Biochemist: The target is a bacterial protein containing a cold-shock domain: MQGKVKMFNQEKGYGFITLEDGRDVFFHYSQLMMEGFKTIDADAKVEFELVETERGLQAHNIVKL

The starting binder is a nanobody: DVQLVESGGGLVQPGGSLRLSCAASGRISSDDVMGWFRQAPGKEREFIGAIPLKDGITYYALSEYGRFTISRDNSKNTLYLQMNSLRPEDTAVYYCAALDIALWYDLDAEFYWGQGTLVTVSS

In silico complex, binder last:
Amino acid sequence: MQGKVKMFNQEKGYGFITLEDGRDVFFHYSQLMMEGFKTIDADAKVEFELVETERGLQAHNIVKL
Amino acid sequence: DVQLVESGGGLVQPGGSLRLSCAASGRISSDDVMGWFRQAPGKEREFIGAIPLKDGITYYALSEYGRFTISRDNSKNTLYLQMNSLRPEDTAVYYCAALDIALWYDLDAEFYWGQGTLVTVSS
Repeated sequence: MQGKVKMFNQEKGYGFITLEDGRDVFFHYSQLMMEGFKTIDADAKVEFELVETERGLQAHNIVKL
Repeated sequence: DVQLVESGGGLVQPGGSLRLSCAASGRISSDDVMGWFRQAPGKEREFIGAIPLKDGITYYALSEYGRFTISRDNSKNTLYLQMNSLRPEDTAVYYCAALDIALWYDLDAEFYWGQGTLVTVSS
């Protein structure tokens, strides 16, 4: 699934990705698939796995496109 | 500690609307997320949606299909759930919840919960 990073709070380690339908999906920084320091800029285009949890949808295995 | 008190529940006809309120007090801060859950009789508690208090980005369950809107009044420290186009299957106890956003991904972390408010959708 693809989307665009809406925001990333580096201090607290979370962010949101906006889907094509306009919904926002939560992610934790540990799901950013990169080596070294995990961070990502707003508006970055990403691919990820959409996972349904008891706390709603989350983005997992996030790769910057 | 955080204290949460829900209100606004009641009996409403199918197709009707209802607005729930959750008043928060105690140690609630911009580092928290507040949200709504519901539990129908005989079912597990179901996530509806939440809003991190710092950035105000609303976040809804997949099954929520645009009928429910979460909003917040910062001046009153109050969370709202606007429910439209209500159906009998929306009958449940609705709970307000709060948690530090840093713990949101940790499914073992326990929310602070309100007492719940009953919503009955019946003709």

Where do they meet?

Structural biologist: On a target sheet exposing Tyr14, Phe16, Phe26 and His28, with Lys12 and Arg55 in nearby loops. The binder mainly uses CDR2 and CDR3. Numbering runs sequentially along each chain, without an antibody scheme. All structures and binding outcomes here are computed, not measured.

Biochemist: The first round puts tryptophan in place of the binder's Tyr105. How does it rank?

Structural biologist: Level with the start in predicted binding. This CDR3 tyrosine rests against target His28. Tryptophan keeps that contact and adds a hydrogen bond, while binder Lys54 gains a salt bridge to target Glu11. Either ring seems adequate, and tyrosine stays.

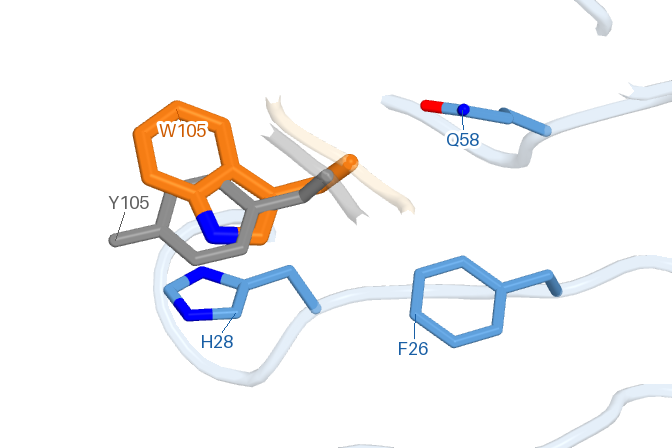
Tryptophan (orange) in place of Tyr105 (gray), with target Phe26, His28 and Gln58 in blue. These views use one predicted model apiece and draw its polar contacts as dashes; the text counts only contacts that most of the models share.

Biochemist: What does histidine in place of Tyr59 do to engagement?

Structural biologist: Probably nothing, so the start stands. In CDR2, tyrosine touches target Phe16, Val25, Phe26, Gly56 and Leu57, and hydrogen-bonds to the backbone of Arg55 and Leu57. Histidine retains only the Gly56 and Leu57 interactions, suggesting that tyrosine's wider reach brings little net benefit.

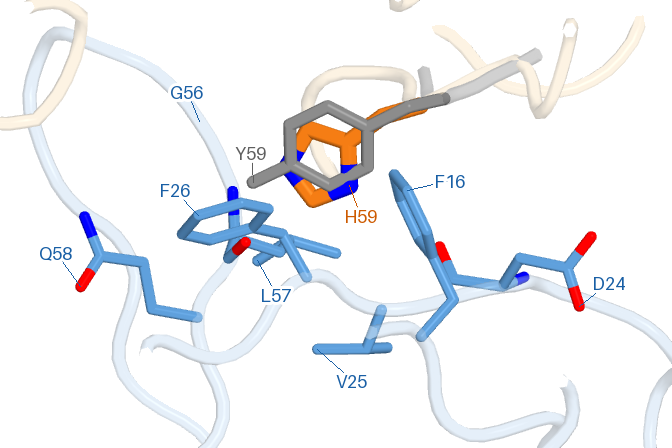
Histidine in place of Tyr59, with target Phe16, Phe26, Gly56 and Leu57.

Biochemist: Imagine lysine in place of Leu107. How would affinity compare?

Structural biologist: It is predicted to be lower, so leucine remains. This CDR3 residue lies against target Arg55. Lysine might bring like charges together, but the variant cannot be placed reliably, leaving that explanation tentative.

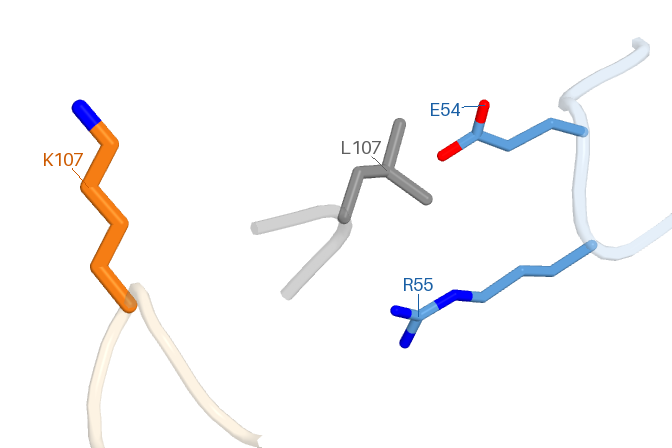
Lysine in place of Leu107, overlaid on the earlier design's pose, with target Glu54 and Arg55.

Biochemist: Does asparagine in place of Ile101 compromise recognition?

Structural biologist: Yes, according to the prediction, and the swap is dropped. Isoleucine reaches from CDR3 to target Tyr14 and Phe26. A polar amide probably suits those rings less well, though the variant's own contacts are uncertain.

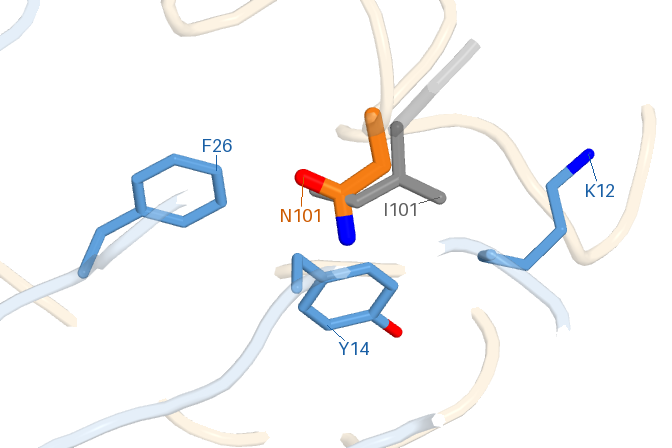
Asparagine in place of Ile101, with target Lys12, Tyr14 and Phe26.

Biochemist: Where does valine in place of Thr58 rank?

Structural biologist: Alongside the start in modelled binding, so threonine stays. Both side chains merely graze target Asp24 from CDR2. Elsewhere, binder Lys54 pairs with target Glu11 and binder Leu107 meets target Thr53, without evident benefit.

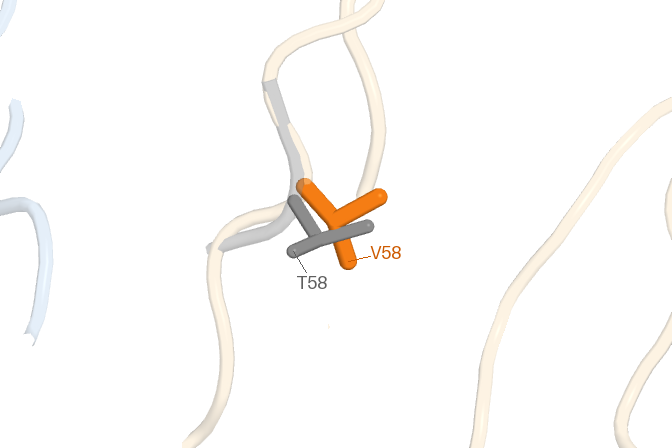
Valine in place of Thr58, with no target residue near enough to draw.

Biochemist: What would you expect from valine in place of Ala102?

Structural biologist: Probably unchanged engagement. This CDR3 alanine has no consistent partner, whereas valine reaches target Lys12. Touching a flexible lysine may be worth little, and the swap is not kept.

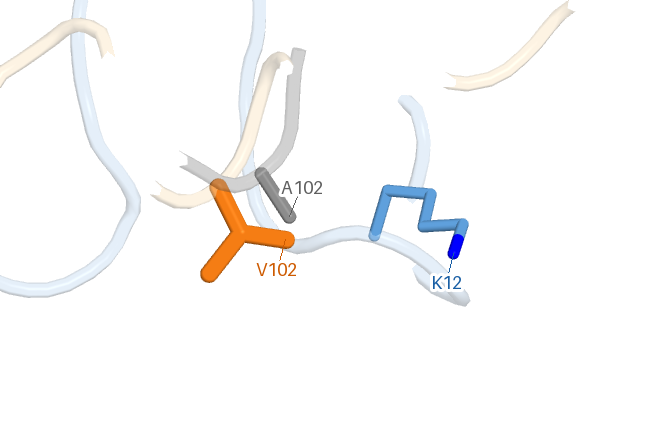
Valine in place of Ala102, with target Lys12.

Biochemist: Suppose the only difference is phenylalanine in place of Tyr59. What happens to affinity?

Structural biologist: Predicted affinity rises, making this the best design so far. Without the hydroxyl, the ring loses its hydrogen bonds and touches only target Phe16, while the backbone of binder Leu107 gains a hydrogen bond to target Arg55. Since histidine brings no gain, I infer that a nonpolar side chain suits this spot, perhaps because burying polar groups means stripping away their water.

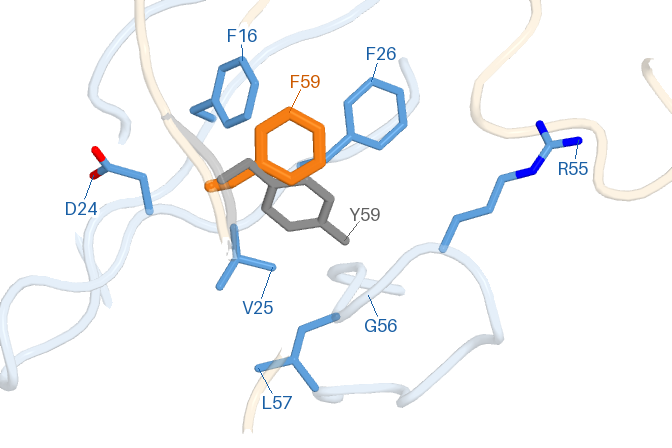
Phenylalanine in place of Tyr59, with target Phe16, Phe26, Arg55 and Leu57.

Biochemist: On that design, does alanine in place of Phe111 compromise recognition?

Structural biologist: No, predicted recognition improves, and the swap carries forward. The CDR3 phenylalanine leans on target Arg55, which alanine scarcely reaches. Binder Ile101 now meets target Lys12, and binder Leu107 trades its backbone bond to target Arg55 for contact with target Thr53. Binder Tyr65 leaves target Arg23. Removing bulk may let the loop settle differently, but the contacts give no clear cause.

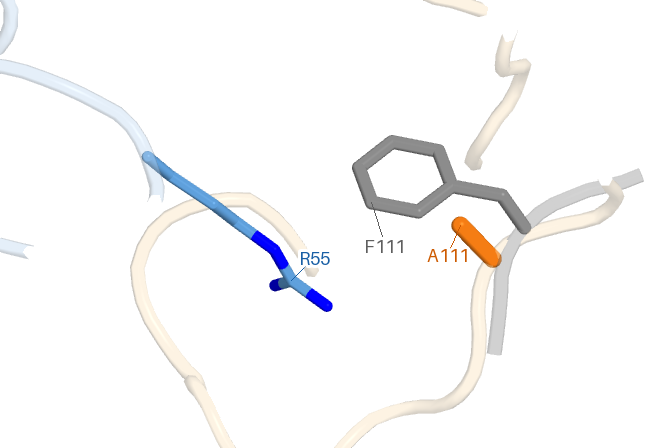
Alanine in place of Phe111, with target Arg55.

Biochemist: How does methionine in place of Phe59 rank against the best design so far?

Structural biologist: Level in computed binding, so phenylalanine stays. Methionine keeps target Phe16 and adds Phe26, while binder Trp104 loses a hydrogen bond to the backbone of target Arg55. Nonpolar character seems more important here than a ring.

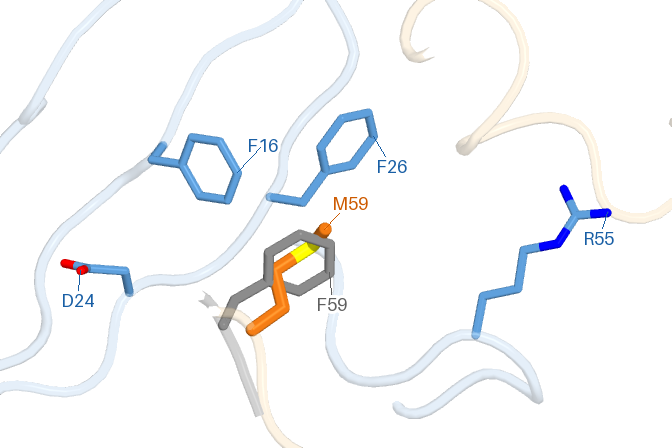
Methionine in place of Phe59, with target Phe16, Phe26 and Arg55.

Biochemist: What follows for engagement with alanine in place of Pro52?

Structural biologist: It probably strengthens, and this becomes the best design so far. Both residues touch target Phe16 from CDR2. With alanine, binder Ile101 exchanges target Lys12 for Phe16, and binder Asp31 forms a salt bridge with that lysine. The smaller residue may let its neighbours fit better.

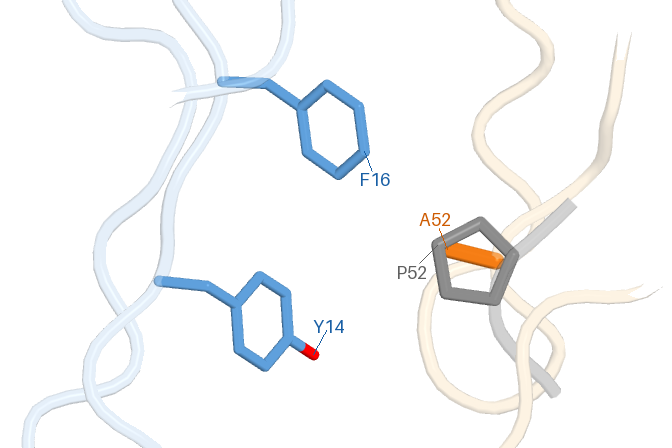
Alanine in place of Pro52, with target Tyr14 and Phe16.

Biochemist: Picture that design with leucine in place of Asp55. How does affinity compare?

Structural biologist: Expected affinity is lower, so aspartate stays. This CDR2 residue touches and hydrogen-bonds to target Tyr14. Leucine contacts target Met7, Tyr14 and Phe16 but cannot make that bond, and the extra packing apparently fails to compensate.

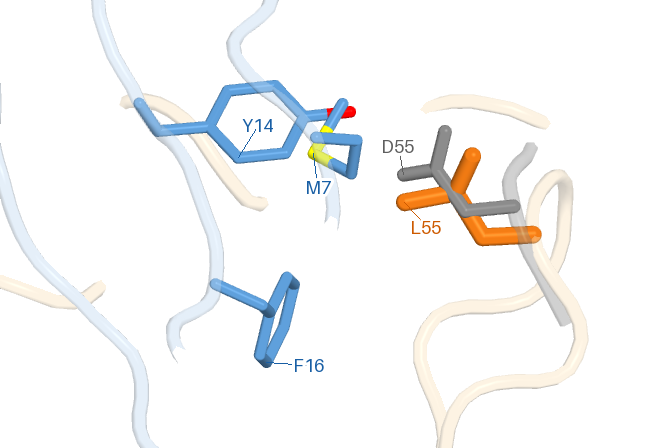
Leucine in place of Asp55, with target Met7, Tyr14 and Phe16.

Biochemist: Is recognition affected by leucine in place of Tyr105?

Structural biologist: Yes, it is predicted to suffer badly, and tyrosine is retained. Tyrosine now lies against target Phe26 and His28. Leucine touches both, plus target Gln58, but binder Ile101 loses target Phe16 and binder Leu107 loses target Thr53. With tryptophan tolerated earlier, a flat aromatic face appears important.

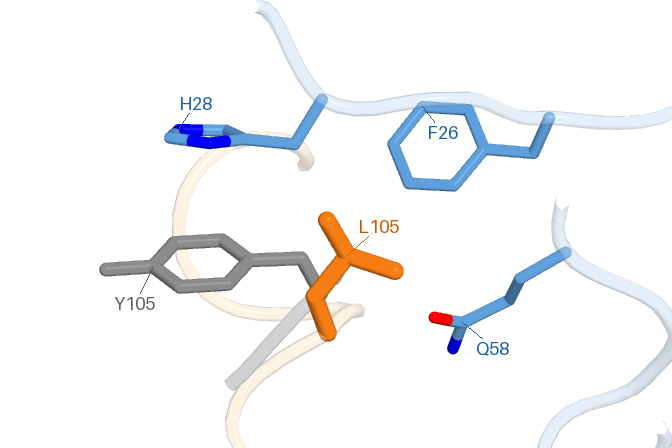
Leucine in place of Tyr105, with target Phe26, His28 and Gln58.

Biochemist: Where would you rank tyrosine in place of Ile57?

Structural biologist: Far below the best design so far in predicted binding, so it is discarded. The CDR2 isoleucine fits against target Lys6, Phe16 and Asp24. Tyrosine exchanges Asp24 for target Met7, and binder Asp55 stops packing against target Tyr14. The ring may be too bulky.

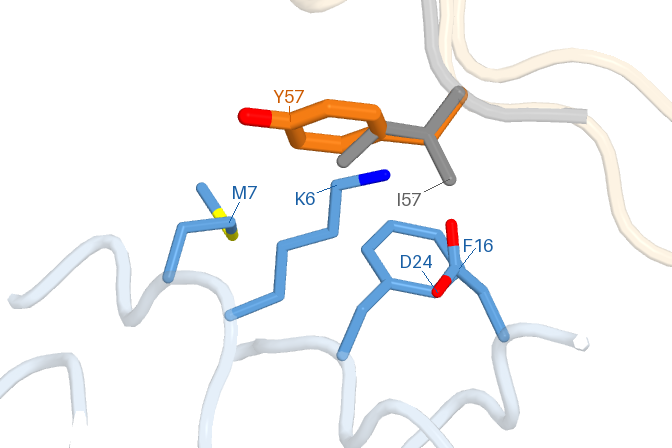
Tyrosine in place of Ile57, with target Lys6, Met7, Phe16 and Asp24.

Biochemist: How should engagement respond to lysine in place of Ala52?

Structural biologist: It probably weakens sharply, so alanine stays. Lysine keeps alanine's contact with target Phe16 and hydrogen-bonds to target Tyr14. However, binder Asp55 loses its hold on that tyrosine, and binder Ile101 loses target Phe16. The long, charged chain seems to displace its neighbours.

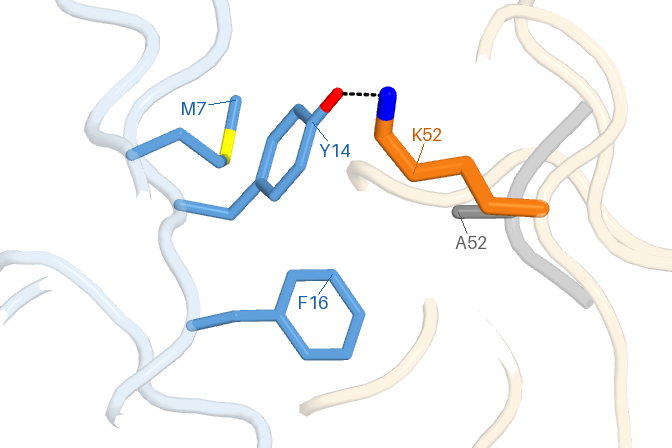
Lysine in place of Ala52, with target Met7, Tyr14 and Phe16.

Biochemist: And affinity with valine in place of Ile101?

Structural biologist: Comparable in the prediction, and isoleucine remains. It spans target Tyr14, Phe16 and Phe26, while valine touches target Lys12 and Tyr14. Taken with the asparagine round, this suggests that hydrophobicity matters more than reach.

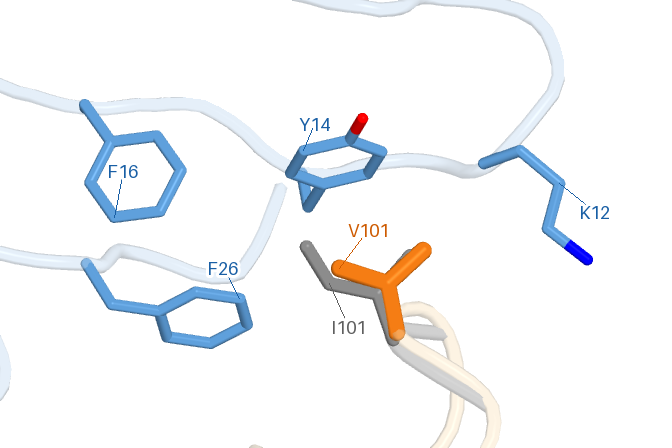
Valine in place of Ile101, with target Lys12, Tyr14, Phe16 and Phe26.

Biochemist: Does phenylalanine in place of Leu99 compromise recognition?

Structural biologist: Yes, the modelled loss is large, so leucine stays. From CDR3 it only brushes target Arg55. Phenylalanine makes fuller contact, but binder Asp55 and Ile101 lose packing against target Tyr14 and Phe16 respectively, and binder Asp100 loses its salt bridge to target Lys12. Added bulk may shift both loops.

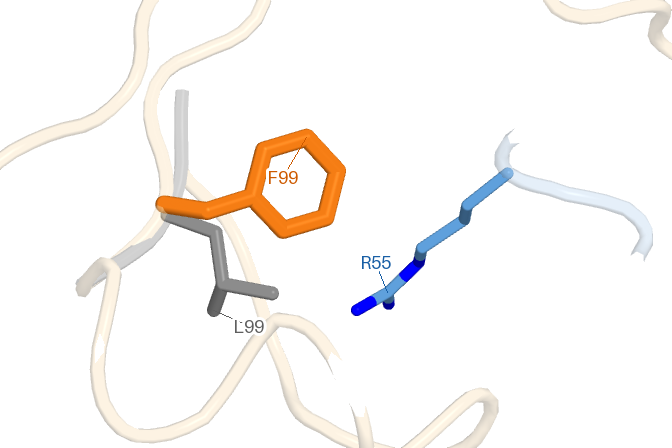
Phenylalanine in place of Leu99, with target Arg55.

Biochemist: How does valine in place of Thr58 rank on the current design?

Structural biologist: Level again in predicted binding, and it is not adopted. Either residue just skims target Asp24. A new hydrogen bond from the backbone of binder Leu62 to target Arg23 brings no apparent advantage.

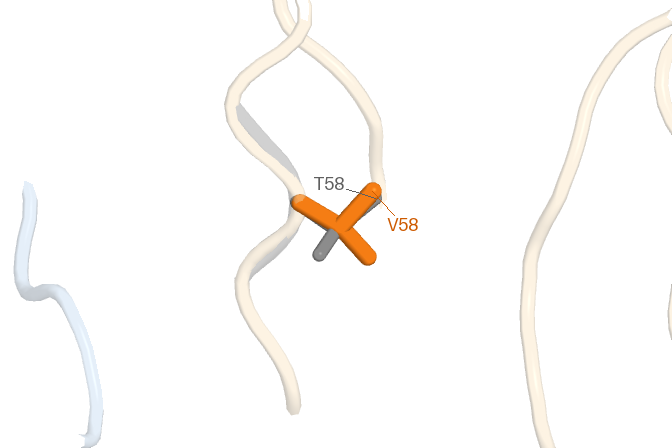
Valine in place of Thr58, with no target residue close enough to show.

Biochemist: Which design is best overall?

Structural biologist: The one with alanine in place of Pro52, phenylalanine in place of Tyr59 and alanine in place of Phe111. Its interface is confidently modelled, and its predicted binding is far better than the start's: DVQLVESGGGLVQPGGSLRLSCAASGRISSDDVMGWFRQAPGKEREFIGAIALKDGITFYALSEYGRFTISRDNSKNTLYLQMNSLRPEDTAVYYCAALDIALWYDLDAEAYWGQGTLVTVSS

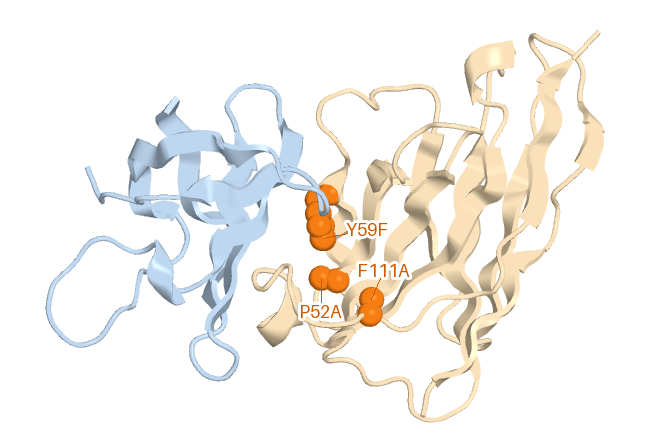
The final complex, with the target pale blue, the binder pale orange and the changed side chains as orange spheres.

Biochemist: What does this target want from a binder?

Structural biologist: The predictions favor nonpolar cover for its aromatic patch, using small alanine at binder position 52, isoleucine at 57, phenylalanine or methionine at 59, isoleucine or valine at 101, and an aromatic ring at 105. Around that patch, binder Asp55 hydrogen-bonds to target Tyr14, and binder Asp31 and Asp100 pair with target Lys12. Target Arg55 is held by CDR3 backbone hydrogen bonds and by binder Phe47, Trp104 and Leu107, with alanine preferred to phenylalanine at nearby binder position 111.

In the binder, the predictions argue against bulky rings at 57 and 99, lysine at 52 or 107, asparagine at 101, and leucine at 55 or 105. They favor side chains that fit while leaving their neighbours' hold on the aromatic patch intact.